Designing a minibinder against ribosomal protein bL21

The binder covered a stretch of strands and an adjoining loop on large ribosomal subunit protein bL21. This surface mixed hydrophobic side chains with charged and polar ones, and the 66-residue binder laid two helices across it. All structures here were computed, and each effect came from comparing predicted interfaces, so nothing was measured.

Target sequence: MYAIIETGGKQYRVQEGDILEVEKLGCEAGSVYSFDKVLAVAKDDGTVDFGKPYLKDVKVDAKVLEHGKGKKIIVFKYKPKKNERKKRGHRQPFTRVQIEKIM

Starting binder: SSEEREREEREERVERSHEEFQRNFRRYLRALAAVPPDEEPDEEVLEAYQRSLRRWMRALEELERD

A model of the two together, with the target as the first chain:
């Protein structure tokens, strides 16, 4: 059984136990976050429940493991000047979660 | 090798089906926003979205079979 969720404008296939990085969430590390934008659930018997666009009775709980930033996000450019690092930020914020339960 | 070519084809299918799904999903969301809350958008737009989502889900399953 797995679900398709939407968060941060992106879609993910998730199963219980999966660890993934999503767009930064507004919650503390160590807490449980509930994804309520579930597009579909593929059940073990091969059937798929589809939302219109979201399933109303389905949630995906995940434990927030940490928040972080990626190494390098932006454009192919020559080595930036010293001051540009302070102005731009080179790293995309993310949240790492572990999927605990698909309900 | 033949195995590498087959895997590359499955990866390309995942990418193409994901792009088609995203286009249909955006189209469905626009159609949904264009009608009052108690009305349903064009059924063909909903069906295209759900069909493309199913295709992307199947492509992901095929990529992960090994």
């Amino acid at each position: 059984m797995y679900a398709i969720i939407e968060t941060g404008g992106k879609q993910y296939r998730v199963q219980e136990g999966d660890i993934l990085e999503v767009e930064k969430l507004g919650c503390e590390a160590g807490s449980v976050y509930s994804f309520d934008k579930v597009l579909a659930v593929a059940k073990d018997d091969g059937t798929v429940d589809f939302g219109k666009p979201y399933l109303k009775d389905v949630k995906v709980d995940a434990k927030v493991l940490e928040h972080g930033k990626g190494k390098k996000i932006i454009v192919f450019k020559y080595k930036p000047k010293k001051n540009e690092r302070k102005k731009r930020g080179h790293r995309q914020p993310f949240t790492r979660v572990q999927i605990e339960k698909i309900m | 090798s033949s195995e590498e070519r087959e895997r590359e084809e499955r990866e390309e299918r995942v990418e193409r089906s994901h792009e088609e799904f995203q286009r249909n999903f955006r189209r469905y969301l626009r159609a949904l926003a264009a009608v009052p809350p108690d009305e349903e958008p064009d059924e063909e737009v909903l069906e295209a979205y759900q069909r493309s989502l199913r295709r992307w889900m199947r492509a992901l399953e095929e990529l992960e079979r090994d």

Each variant was made from the running best and compared with it. Swaps always refer to binder residues.

1. The first variant combined L32K, V45I, L46Y and L60M. Binder Leu32 had grazed target Lys52 and Pro53, Val45 had no steady contact, Leu46 lay against target Lys52, and Leu60 against target Arg13. Bearing these swaps, the binder was predicted to bind much more strongly, and it became the running best. Tyr46 kept its predecessor's packing and hydrogen-bonded to the backbone of target Gly51, which leucine's side chain cannot do. Binder Lys32 and Tyr49 settled on target Pro53 as Leu29 drew back, and binder Glu40 reached target Lys52. Met60 stayed on target Arg13, while Ile45 remained uninvolved. A firmer hold on the loop probably helped, though no swap was isolated.

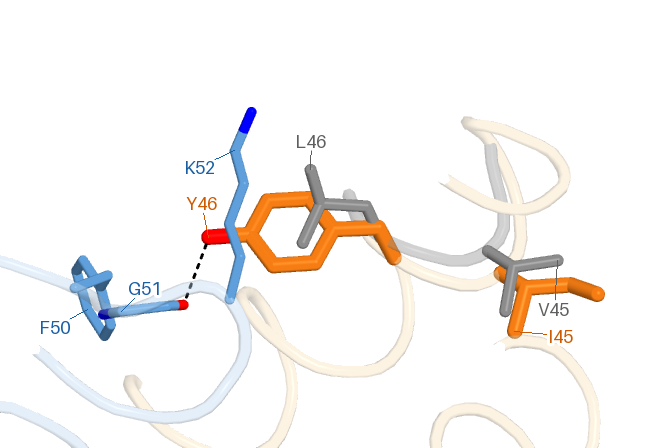
L46Y and V45I near target Phe50, Gly51 and Lys52, with old side chains gray, new ones orange and target residues blue. Here and below, any dashes link polar atoms that lie close in one sampled model; the text follows the consensus of the predictions, so the two can differ.

2. K32M, Y46L, Y49F and E64D changed binder Lys32 and Tyr49, both on target Pro53, Tyr46 at target Gly51 and Lys52, and Glu64, which paired with target Arg13. The model marked this as probably a much worse binder. Leu46 lost the backbone hydrogen bond, Met32 only brushed the loop, and Asp64 kept the salt bridge without the packing. New contacts, including a bond from binder Gln50 to target Gly51, apparently did not compensate.

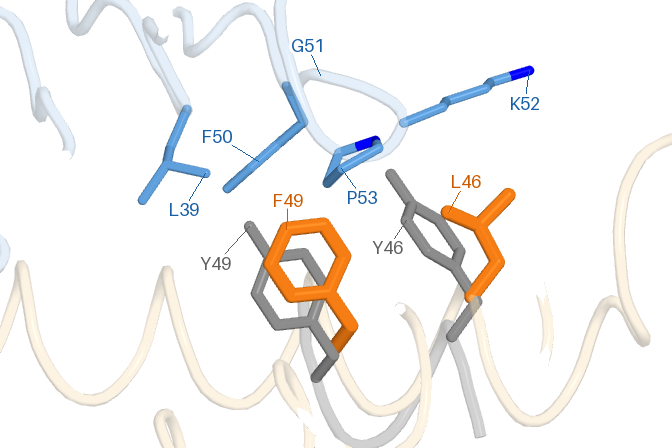
Y49F and Y46L beside target Phe50, Gly51, Lys52 and Pro53.

3. Y49F alone removed the hydroxyl from a binder ring resting on target Pro53. This form was predicted to grip less tightly. Phe49 still packed there and binder Phe25 gained target Tyr54, but binder Lys32 slipped off the proline, so the cost may have been indirect.

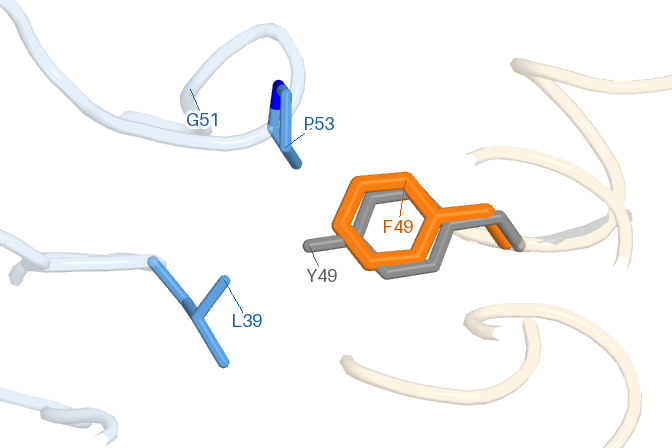
Y49F with target Leu39, Gly51 and Pro53.

4. F25L, K32E, W56F and E61Q came together. Binder Phe25 had covered target Glu6, Leu39 and Pro53, Lys32 touched Pro53, Trp56 lay on target Ile4 and Gln11, and Glu61 hydrogen-bonded to target Tyr2. The sequence containing them was predicted to bind far more loosely. It had no reliable docked position, leaving no contacts to interpret.

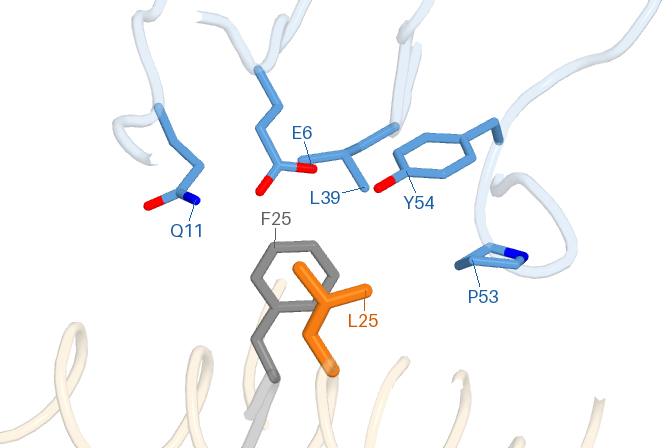
F25L with target Glu6, Gln11, Leu39, Pro53 and Tyr54.

5. F25V, L29M and K32M altered binder Phe25, Leu29 and Lys32, which all met target Pro53, Leu29 only faintly. With these swaps, predicted binding was much weaker, and the model could not place the binder with confidence. Valine may have been too small to span target Glu6, Leu39 and Pro53 as the ring had.

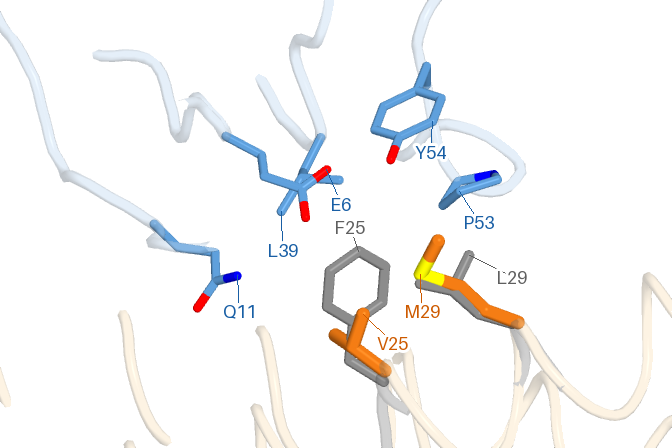
F25V and L29M near target Glu6, Leu39 and Pro53, with the variant laid onto the earlier design's pose.

6. L29A, L53E and E64D replaced binder Leu29 at the edge of target Pro53, Leu53 on target Ile4 and Phe50, and Glu64 at target Arg13. The prediction pointed to a far poorer binder, with an uncertain placement. Burying a carboxylate against hydrophobic side chains is costly, which made L53E a plausible but unproven cause.

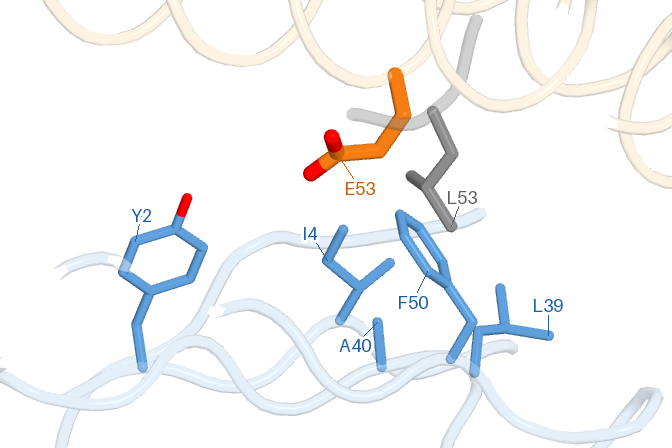
L53E among target Ile4, Leu39, Ala40 and Phe50.

7. Next came Y28E, K32F, Q50N and E61I. Binder Tyr28 had hydrogen-bonded to the backbone of target Lys52 and, like Lys32, packed on target Pro53. Binder Gln50 lay on target Phe50, and Glu61 bonded to target Tyr2. This form was expected to grip far less tightly, and no dependable pose emerged. Removing hydrogen-bonding partners at both ends of the site may have contributed.

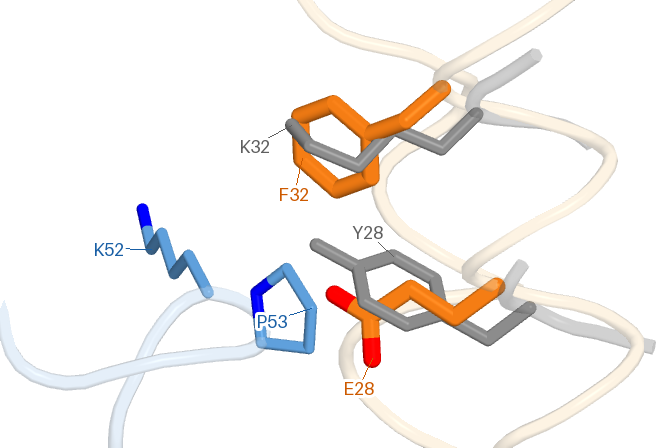
K32F and Y28E beside target Lys52 and Pro53.

8. F25I, E40R, Y46N and Y49F all changed binder residues touching the target loop: Phe25 and Tyr49 at Pro53, Glu40 at Lys52, and Tyr46 at Gly51 and Lys52. The resulting sequence bound far more loosely in the model. Ile25 retained only target Leu39, Asn46 made no lasting contact, and Arg40 brought a positive charge close to target Lys52. Lost packing and repulsion probably added up.

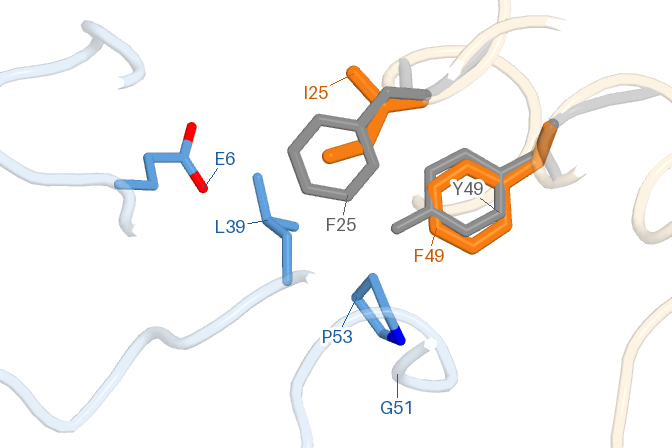
F25I and Y49F near target Glu6, Leu39, Gly51 and Pro53, with the old binder laid onto the new pose.

9. L53F enlarged the binder leucine seated on target Ile4 and Phe50. Bearing it, the binder was predicted to bind less strongly. The ring also reached target Ala40 and Val48, but binder Met57 lost Ala40, and binder Lys32 and Tyr49 left target Pro53 as Leu29 returned. The extra bulk seemed to unsettle packing elsewhere.

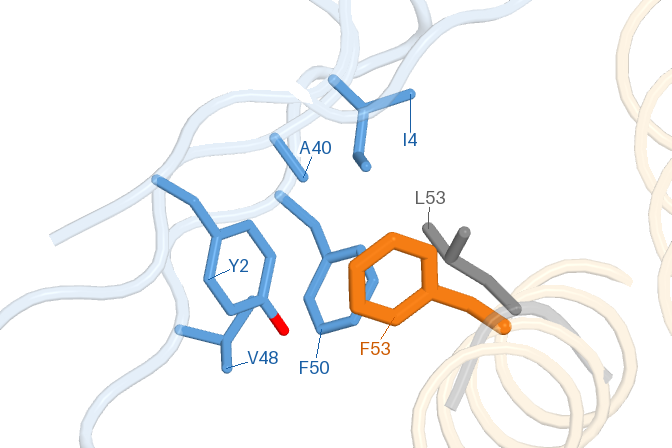
L53F with target Ile4, Ala40, Val48 and Phe50, the old binder laid onto the new pose.

10. Y46H replaced the binder tyrosine that bonded to target Gly51 and packed on target Lys52. It was modelled as probably a worse binder. His46 lost the bond and scarcely reached the lysine, while binder Lys32 and Tyr49 came off target Pro53. Tyrosine's length and hydroxyl likely helped secure this loop.

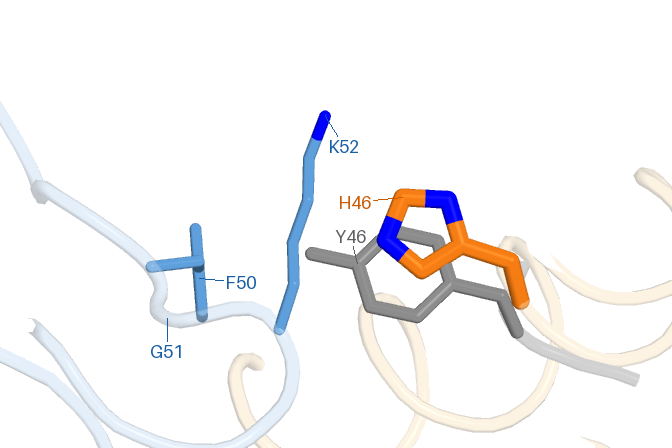
Y46H beside target Phe50, Gly51 and Lys52.

11. F21T, F25I and L53V shrank binder Phe21, on target Gln11 and Leu39, Phe25, on target Glu6, Leu39 and Pro53, and Leu53, on target Ile4 and Phe50. The predicted grip was far weaker. Val53 kept its partners, but Thr21 lost contact and Ile25 touched only target Gln11 and Leu39. Binder Gln22 and Tyr28 also lost their hydrogen bonds, suggesting that the rings had helped position the first helix.

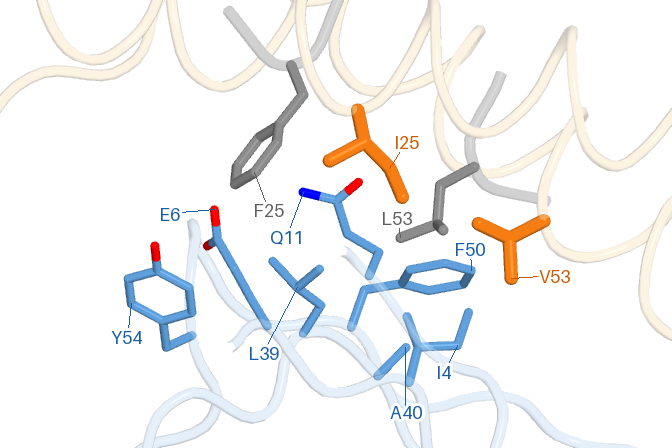
F25I and L53V with target Ile4, Glu6, Gln11, Leu39 and Phe50.

12. V35I, Y49F and E64D changed binder Val35, a loop residue without steady contact, Tyr49 on target Pro53, and Glu64 at target Arg13. This sequence was computed to bind more loosely. Ile35 stayed clear, Asp64 kept only the salt bridge, and binder Lys32 left the proline. Y49F alone had fared similarly, so the other swaps need not have mattered.

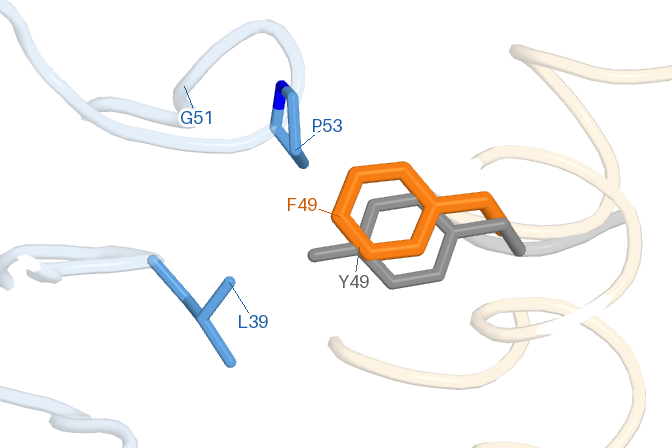
Y49F near target Leu39, Gly51 and Pro53.

13. F21Y added a hydroxyl to the binder ring on target Gln11 and Leu39. With it, predicted binding weakened. Tyr21 lost the leucine and gained no hydrogen bond, so the polar group apparently found no useful partner.

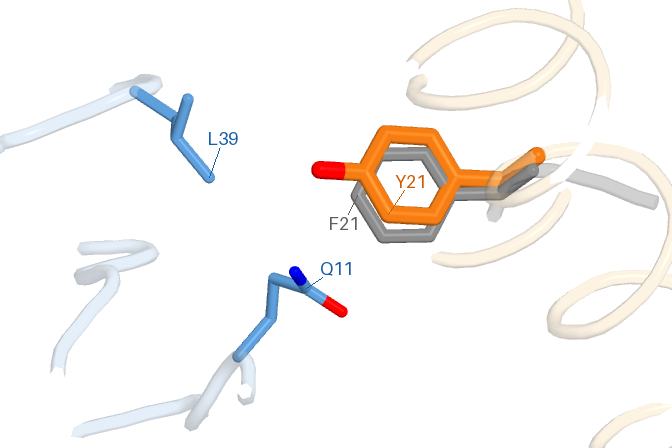
F21Y beside target Gln11 and Leu39.

14. F25T, E40W, Y46L and E64H replaced binder Phe25 on target Glu6, Leu39 and Pro53, Glu40 and Tyr46 at target Lys52, and Glu64 at target Arg13. The model suggested a worse binder. Thr25 and His64 made no steady contact, while Trp40 and Leu46 still packed on the lysine. Binder Gln50 took over bonding to target Gly51, but the lost ring and salt bridge probably outweighed this.

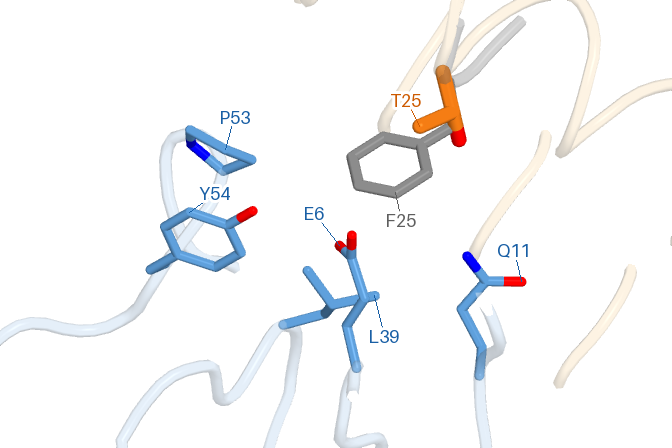
F25T with target Glu6, Gln11, Leu39, Pro53 and Tyr54.

15. W56S removed the large binder ring lying on target Ile4 and Gln11. This form was predicted to grip much more tightly and became the running best. Ser56 made no steady contact and nothing was gained elsewhere, so the contacts did not explain the result.

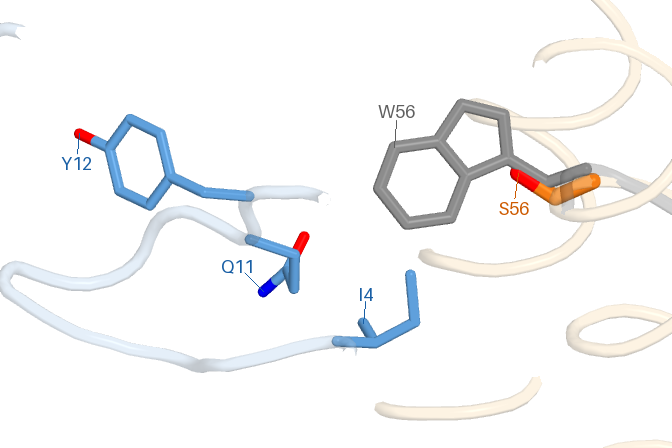
W56S near target Ile4, Gln11 and Tyr12.

16. F25Y, Y49F and S56W changed binder Phe25 on target Glu6, Leu39 and Pro53, Tyr49 on target Pro53, and the noncontacting Ser56. The sequence containing them was predicted to bind more tightly and became the running best. Tyr25 kept the ring's packing, added target Gln11, and hydrogen-bonded to target Glu6 and Tyr54. Phe49 stayed on the proline, and Trp56 returned to target Ile4 and Gln11. Since Y49F alone had hurt and removing Trp56 had helped, Tyr25 was the likeliest source of the gain, although it was never tested alone.

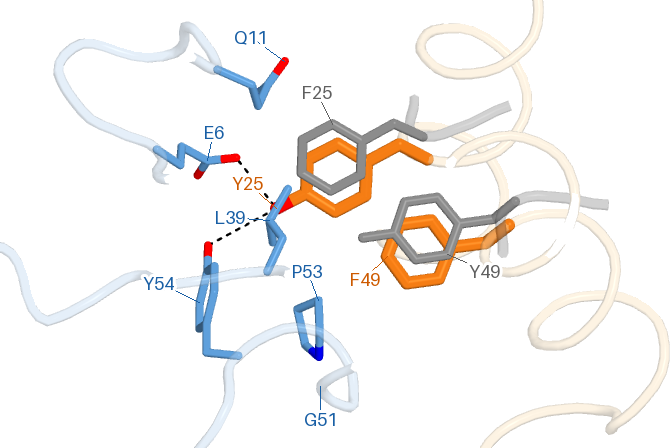
F25Y and Y49F with target Glu6, Gln11, Leu39, Pro53 and Tyr54.

Variant 16 was the best overall, with a confidently modelled interface and far stronger predicted binding than the start. It carried F25Y, L32K, V45I, L46Y, Y49F and L60M.

Final binder: SSEEREREEREERVERSHEEFQRNYRRYLRAKAAVPPDEEPDEEIYEAFQRSLRRWMRAMEELERD

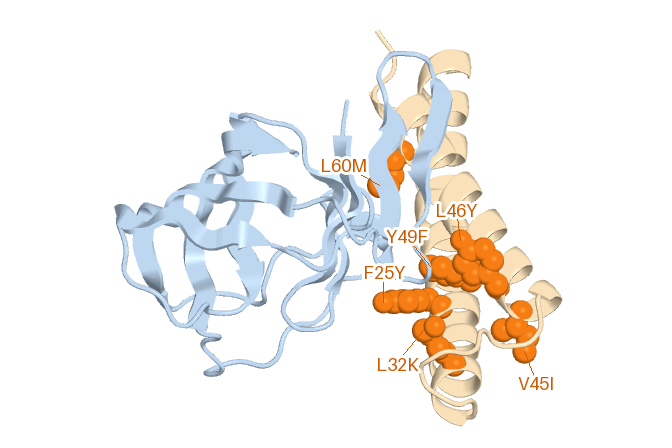
The final complex, with the target pale blue, the binder pale orange and side chains that differ from the start as orange spheres.

The predictions favored aromatic side chains with well-placed hydroxyls around the target loop: binder Tyr25 reaching target Glu6 and Tyr54, and binder Tyr28 and Tyr46 bonding to the backbone of target Lys52 and Gly51. At binder position 21, beside target Leu39, phenylalanine was preferred to tyrosine. On target Ile4 and Phe50, binder Leu53 did better than a larger ring, with Met57 packing alongside. The best design also kept binder Gln22 at target Gln11, Lys32 on Pro53, Glu61 at Tyr2 and Glu64 at Arg13, though none was tested alone. Binder position 56 did not need a large side chain.

The predictions disfavored histidine at binder position 46 and Y49F on its own. On the weaker evidence of combined swaps, they also argued against nonaromatic residues at binder position 25, a buried acid at 53, and a positive charge at 40 facing target Lys52.